The starting design was a nanobody modelled against a bacterial B12-binding domain-containing protein.

Target sequence: MSQERIKVLLAKKKIDVHGRGTKLIARELRDAGMEVVYFRFGVVEEIAEAALQEDVDVVAVSIMTSGQMQVARELIPALKERGMTDVLVIMGGIIPEVDFEPLRELGVHRCFPPGLPGGVVADYIRENVGTATLA

Starting nanobody: QVQLVESGGGSVQAGGSLRLSCAASGVTSAIQDMGWFRQAPGKQREFVAAIIIRGGSTYYADSVKGRFTITRDNAKNTMYLQMDSLKPEDTAVYYCNAFVGGPGVPPKDYWGQGTQVTVSS

Predicted structure:
Amino acid sequence: MSQERIKVLLAKKKIDVHGRGTKLIARELRDAGMEVVYFRFGVVEEIAEAALQEDVDVVAVSIMTSGQMQVARELIPALKERGMTDVLVIMGGIIPEVDFEPLRELGVHRCFPPGLPGGVVADYIRENVGTATLA
Amino acid sequence: QVQLVESGGGSVQAGGSLRLSCAASGVTSAIQDMGWFRQAPGKQREFVAAIIIRGGSTYYADSVKGRFTITRDNAKNTMYLQMDSLKPEDTAVYYCNAFVGGPGVPPKDYWGQGTQVTVSS
């Protein structure tokens, strides 16, 4: 709707040493016309704080070393507590497919299988950001 | 409910070509993107190619760029993967994938049963 650029908080754990793929996704989203804040977090609450401070449209979490369920359990309530109920929440990286449905039940709008190009992610964001809500 | 049926797999010598098909049926109007993944024995399933239904944008893994072409026939709800200049390392089971989503539609990935592609040297 708006001509304003979609703003994405792209978060990964500070302790994850595998950042090349996440930086590639950041570049691909920027090439698709999005504003990307690349954010490294220690605790999950920091993601919600950064999302509020930057007034983002999308929170994207890159999971490289497990912990996706704990991240979702903590992040979704932290976003709601800060009044950020209109954000699209997505996850990617190394996430077992068995966790996709439980993550959706916790409020994650989509989990992306490993290796999907950032263009696919960008197209999904464009199609869904305007109607996303946190249940 | 979306059902995906792959066809077109088989055996071919290196340098040859194959064309895979994936026919989608059921509630196909909610599909947002489709793609191909492959899994070689003892390896993780990996991305090969994708097509976005709205707008028709296509994406490829680096290992197949220039050799593989993904297309879709909207009237037939069928996606194709043209595989040219095949190499032994392309040997795998190829899976069709469709992602269903949108406002009021619970998001879900659907997978086909897989079709074997074997490339001999």
């Amino acid at each position: 709707m708006s001509q304003e650029r979609i703003k994405v908080l792209l978060a990964k754990k500070k302790i994850d040493v595998h950042g090349r793929g996440t930086k590639l996704i950041a570049r691909e989203l920027r090439d698709a016309g999005m504003e990307v804040v690349y954010f490294r977090f220690g605790v999950v609450e920091e993601i919600a704080e950064a999302a509020l401070q930057e007034d983002v449209d999308v929170v994207a979490v890159s999971i490289m070393t497990s912990g996706q369920m704990q991240v979702a359990r903590e992040l979704i309530p932290a976003l709601k507590e800060r009044g950020m109920t209109d954000v699209l929440v997505i996850m990617g990286g190394i996430i077992p497919e068995v966790d996709f449905e439980p993550l959706r039940e916790l409020g994650v709008h989509r989990c992306f299988p490993p290796g999907l190009p950032g263009g696919v992610v960008a197209d999904y964001i464009r199609e869904n950001v305007g109607t996303a809500t946190l249940a | 409910q979306v059902q995906l049926v792959e066809s077109g797999g088989g055996s071919v010598q290196a340098g040859g070509s194959l064309r895979l098909s994936c026919a989608a049926s059921g509630v196909t109007s909610a599909i947002q993107d489709m793609g191909w993944f492959r899994q070689a024995p003892g390896k993780q399933r990996e991305f090969v190619a994708a097509i976005i239904i709205r707008g028709g944008s296509t994406y490829y893994a680096d290992s197949v760029k220039g050799r593989f072409t993904i297309t879709r026939d909207n009237a037939k709800n069928t996606m194709y993967l043209q595989m040219d200049s095949l190499k032994p390392e392309d040997t795998a089971v190829y899976y069709c994938n469709a992602f269903v989503g949108g406002p009021g539609v619970p998001p879900k990935d659907y997978w086909g049963q897989g079709t074997q592609v074997t490339v001999s040297s």

Numbering runs sequentially along each chain, without an antibody numbering scheme. All structures here were computed, and every statement about binding comes from a prediction of the interface, with nothing measured.

The nanobody sat against the target's C-terminal region. Its CDR2 lay along the helix running from target Gly119 to Asn128, while framework residues Phe37 and Phe47 covered the preceding loop around target Leu116. Asp33 in CDR1 and Phe99 in CDR3 met the target's strand residue Arg110. The binder's Arg45 and Trp111 reached target Glu97, and its Pro107 touched target Arg104. Each variant was compared with the baseline, meaning the best design up to that point.

## Arg54Tyr

The binder's Arg54, in CDR2, rested against target Glu127. Replacing it with tyrosine gave a predicted loss. The variant could not be placed reliably, so its contacts were unknown, but removing a positive charge beside a glutamate was a plausible cost.

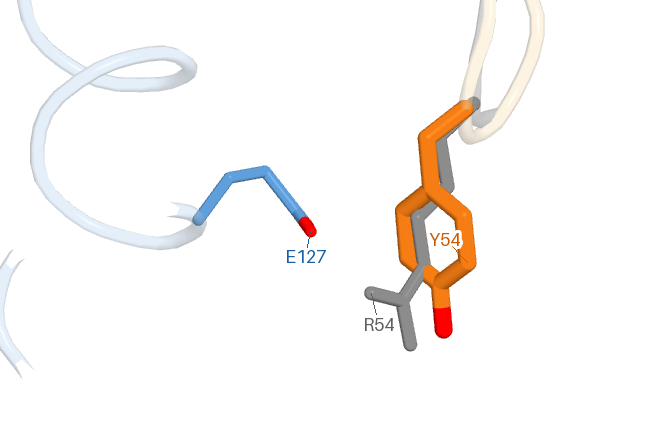
Arg54Tyr near target Glu127, with the old side chain in gray, the new one in orange and target residues in blue. Here and below, any dashes link polar atoms that lie close in one sampled model; the text follows the consensus of the predictions, so the two can differ.

## Gln32Leu

Gln32 in the binder's CDR1 hydrogen-bonded to target Asn128. With leucine there, predicted affinity fell sharply, and no trustworthy binding mode emerged. Leucine is similar in size but has no amide, so it probably suited this polar end of the helix poorly.

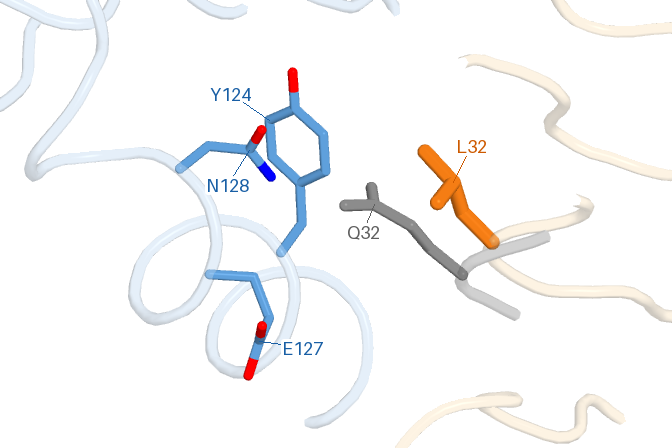
Gln32Leu with target Tyr124, Glu127 and Asn128.

## Tyr59Ser

The binder's Tyr59, in CDR2, packed against target Gly119 and Val120 and hydrogen-bonded to the Gly119 backbone and to Asp123. Serine was predicted to diminish binding greatly. The placement was uncertain, but serine's hydroxyl sits close to the backbone and presumably could not reach the same partners.

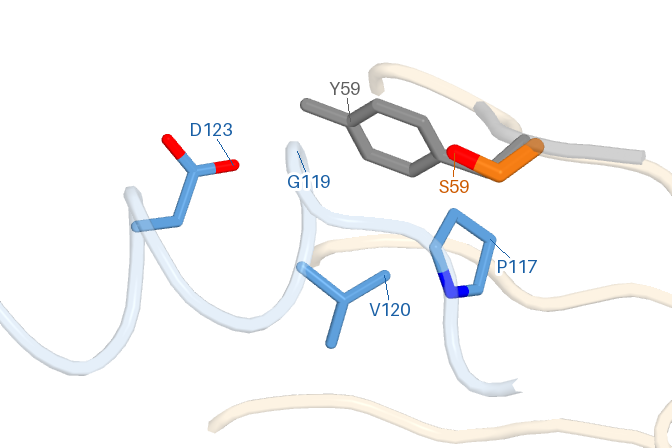
Tyr59Ser with target Pro117, Gly119, Val120 and Asp123.

## Tyr59Pro

Proline was next to replace the tyrosine lying over target Gly119, Val120 and Asp123. The modelled interface deteriorated badly, leaving no dependable pose. Proline offers neither an aromatic face nor a hydroxyl, and it may also have strained the binder's backbone.

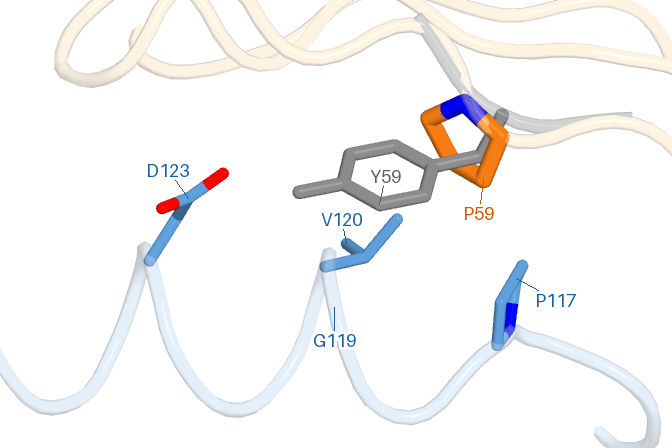
Tyr59Pro laid onto the earlier design's pose, with target Pro117, Gly119, Val120 and Asp123.

## Tyr59Leu

Leucine put a sizeable nonpolar side chain in place of the same packed, hydrogen-bonded tyrosine. The result was a large predicted loss. The model did not settle on an arrangement, though the outcome suggested that hydrophobic bulk alone was insufficient here.

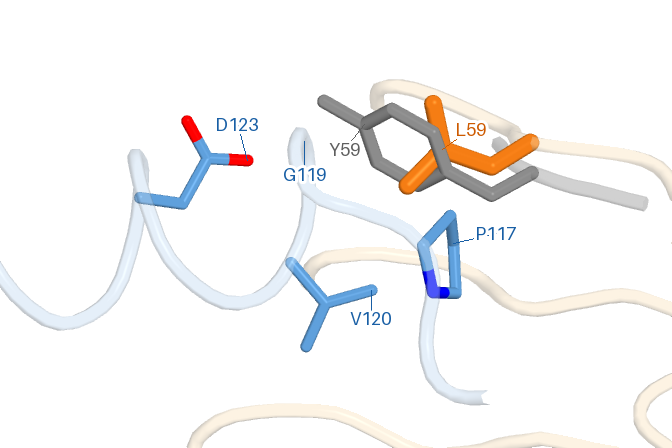
Tyr59Leu with target Pro117, Gly119, Val120 and Asp123.

## Phe99Gly

Phe99 in the binder's CDR3 leaned on target Arg110 and Tyr124. Predicted affinity dropped steeply when it became glycine. No reliable complex was available to inspect. An aromatic ring suits both arginine and tyrosine neighbours, and deleting it likely left a gap and loosened the loop.

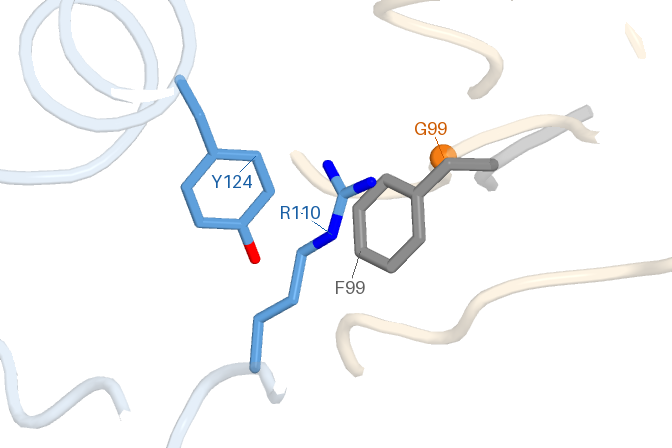
Phe99Gly with target Arg110 and Tyr124.

## Gln32Asn

This substitution shortened the binder's Gln32, the partner of target Asn128, by one methylene while retaining the amide. It brought a large predicted loss, again without a credible pose. Taken with leucine, this suggested that the position needed both polarity and reach in the starting design.

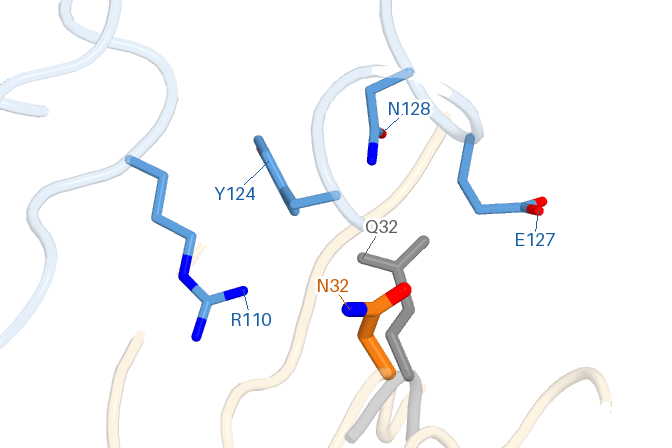
Gln32Asn with target Arg110, Tyr124, Glu127 and Asn128.

## Gly101Gln

Gly101 in the binder's CDR3 had no consistent contact with the target. Glutamine there was predicted to boost binding greatly, and this variant became the baseline.

The new side chain packed on target Tyr124 and hydrogen-bonded to it and to Asn128, so it probably helped by engaging polar groups that glycine could not reach. Elsewhere, the binder's Arg54 formed a salt bridge with target Glu127, and its Asp109 and Trp111 settled against target Pro113. In exchange, binder Gln32 let go of Asn128, Pro103 left target Thr131, and Pro107 lost its backbone hydrogen bond to target Arg104.

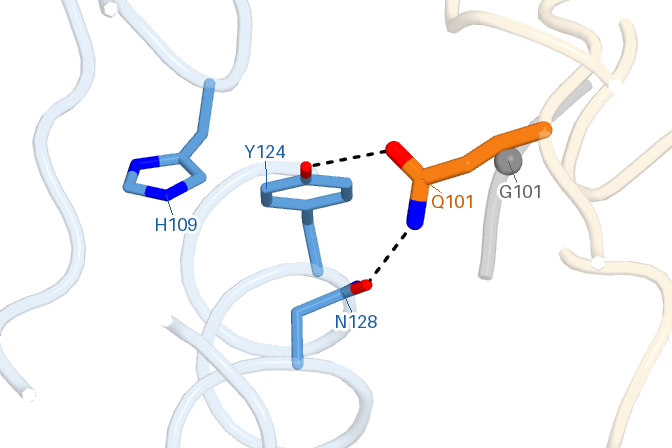
Gly101Gln with target His109, Tyr124 and Asn128.

## Gln101Asn

The binder's new Gln101, which linked target Tyr124 and Asn128, was shortened to asparagine. The modelled interface deteriorated markedly.

Asn101 still bonded to Asn128 but no longer engaged Tyr124. Binder Gln32 regained its bond to Asn128, while the salt bridge from Arg54 to target Glu127 disappeared. The amide apparently needed glutamine's length to span the site.

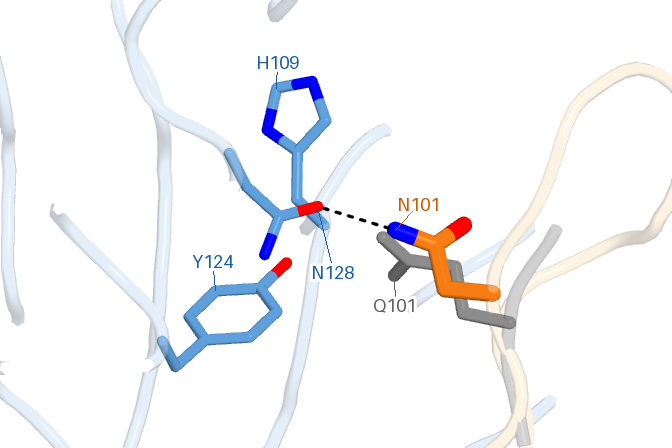
Gln101Asn with target His109, Tyr124 and Asn128.

## Tyr59Met

In the Gln101 baseline, binder Tyr59 covered target Pro117, Gly119 and Val120 and still bonded to the Gly119 backbone and Asp123. Exchanging it for methionine lowered predicted affinity substantially.

Methionine packed on the same Pro117, Gly119 and Val120 patch but formed no hydrogen bonds. That pointed to tyrosine's hydroxyl as important, although the ring's shape may have mattered too.

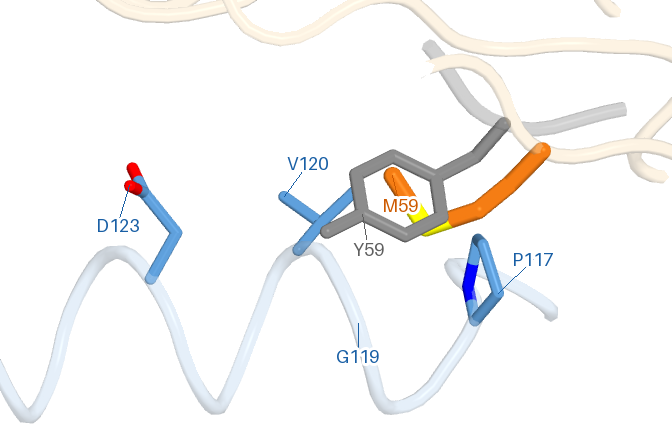
Tyr59Met with target Pro117, Gly119, Val120 and Asp123.

## Ser57Arg

Ser57 in the binder's CDR2 only grazed target Asp123. Arginine produced a predicted gain and was carried forward alongside Gln101.

Arg57 formed a salt bridge with Asp123, a natural pairing for a long, positive side chain. It also came near the target's positive Arg126, but the attraction seemingly outweighed that repulsion.

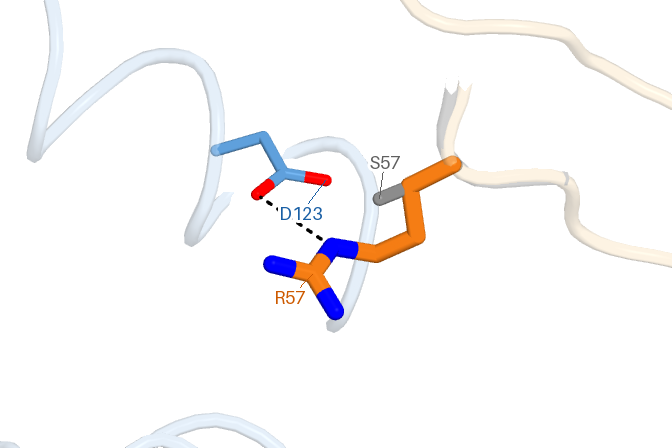
Ser57Arg with target Asp123.

## Asp33Glu

The binder's Asp33, in CDR1, formed a salt bridge with target Arg110. Predicted affinity rose when it was lengthened to glutamate, and Glu33 joined the baseline.

The salt bridge persisted, and the only other difference was that binder Asp109 now lay near the similarly charged target Glu97. These contacts did not explain the gain, though the extra length may have allowed better salt-bridge geometry.

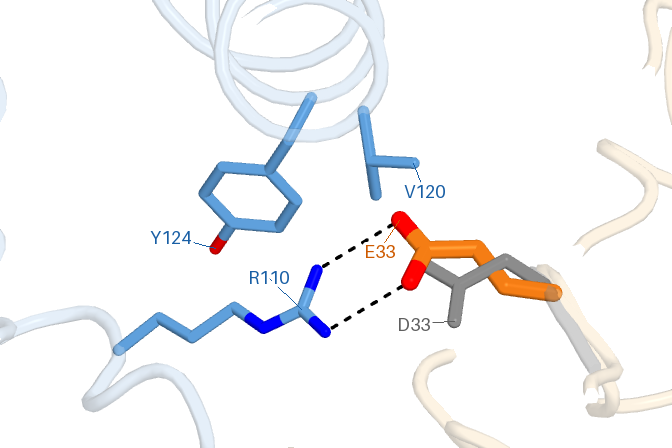
Asp33Glu with target Arg110, Val120 and Tyr124.

## Pro107Glu

Pro107 in the binder's CDR3 rested on target Arg104. Glutamate in its place was predicted to diminish binding.

Glu107 did not pair with that arginine and instead hydrogen-bonded to target Tyr124, while binder Gln101 lost its own bond to Tyr124. Binder Asp109 moved away from target Glu97, which did not rescue the variant. Proline may have been holding the loop in a shape that positioned Gln101 well.

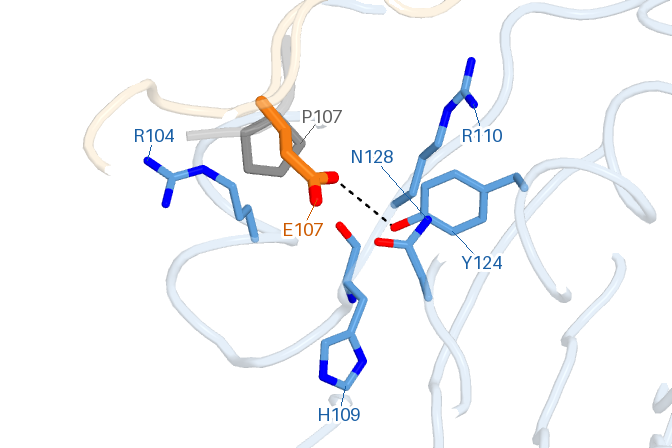
Pro107Glu with target Arg104, His109, Arg110, Tyr124 and Asn128.

## Tyr59Val

Valine replaced binder Tyr59, which still lay across target Pro117, Gly119 and Val120 and bonded to Gly119 and Asp123. A predicted loss followed.

Val59 touched only Pro117 and Val120, without hydrogen bonds, consistent with a need for a long ring carrying a polar tip. The drop was smaller than for earlier substitutions here, but the baseline had changed, so this did not establish valine as the better replacement.

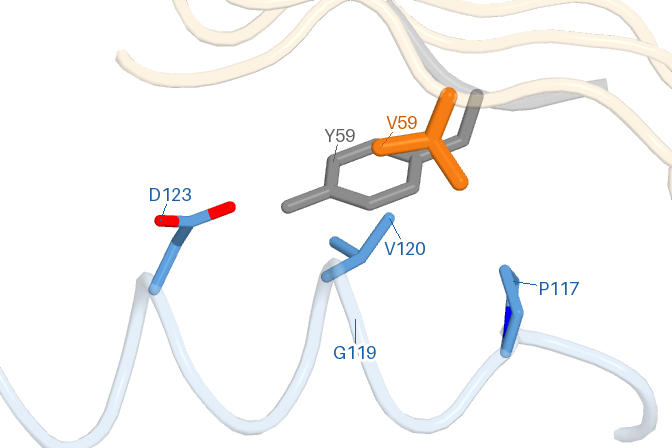
Tyr59Val with target Pro117, Gly119, Val120 and Asp123.

## Asp109Ile

Asp109 in the binder's CDR3 packed on target Pro113 and sat close to the negative Glu97. With isoleucine, the modelled interface deteriorated severely.

Ile109 packed on target Phe100 and Pro113, and its backbone bonded to Glu97. The binder's Pro106 and Pro107 met target Glu101 and Phe100, respectively. However, binder Phe99 left target Tyr124, and binder Gln101 traded Tyr124 and Asn128 for the backbone of target His109. The hydrophobic residue appeared to draw CDR3 away from more valuable contacts.

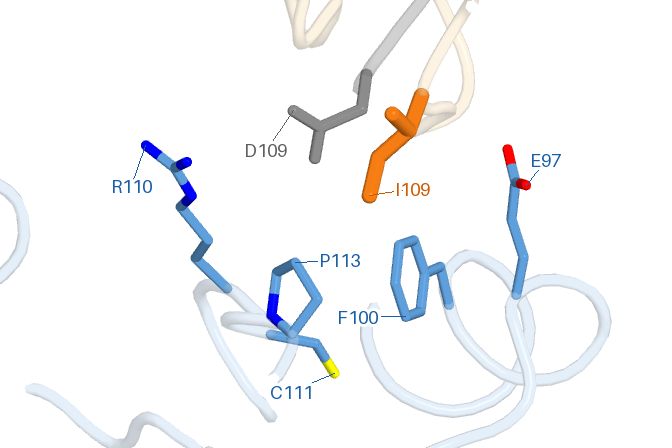
Asp109Ile with target Glu97, Phe100, Arg110, Cys111 and Pro113.

## The final design

The best design overall was Asp33Glu + Ser57Arg + Gly101Gln. It had a confidently modelled interface and a large predicted gain over the start.

Final nanobody: QVQLVESGGGSVQAGGSLRLSCAASGVTSAIQEMGWFRQAPGKQREFVAAIIIRGGRTYYADSVKGRFTITRDNAKNTMYLQMDSLKPEDTAVYYCNAFVQGPGVPPKDYWGQGTQVTVSS

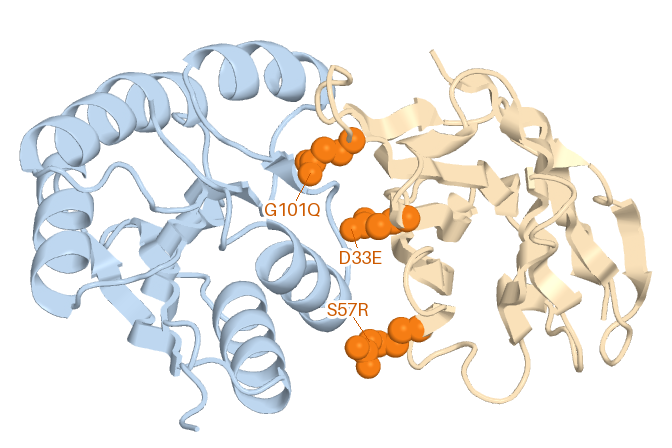
The whole final complex, with the target in pale blue, the binder in pale orange and side chains that differ from the start as orange spheres.

## What the predictions favor

The predictions favor a binder that follows the target's Gly119 to Asn128 helix closely. That means tyrosine at binder position 59 for packing and hydrogen bonding at its start, glutamine at 101 for Tyr124 and Asn128, and phenylalanine at 99 against Arg110 and Tyr124. They also favor complementary charges, with arginines at binder positions 54 and 57 facing Glu127 and Asp123, and glutamate at 33 facing Arg110. The binder's Phe37, Phe47, Ile52 and Trp111 supplied nonpolar packing around target Pro113 to Val120, though they were never varied.

The predictions argue against small or purely nonpolar replacements for binder Tyr59, removing the Phe99 ring, and shortening Gln101. Gln32 was also best left alone, although it was varied only before Gln101 took over its partner. Substitutions at binder Pro107 and Asp109 call for caution: those tried made new contacts and eased a charge repulsion, yet lowered predicted affinity as Gln101 lost its bond to target Tyr124.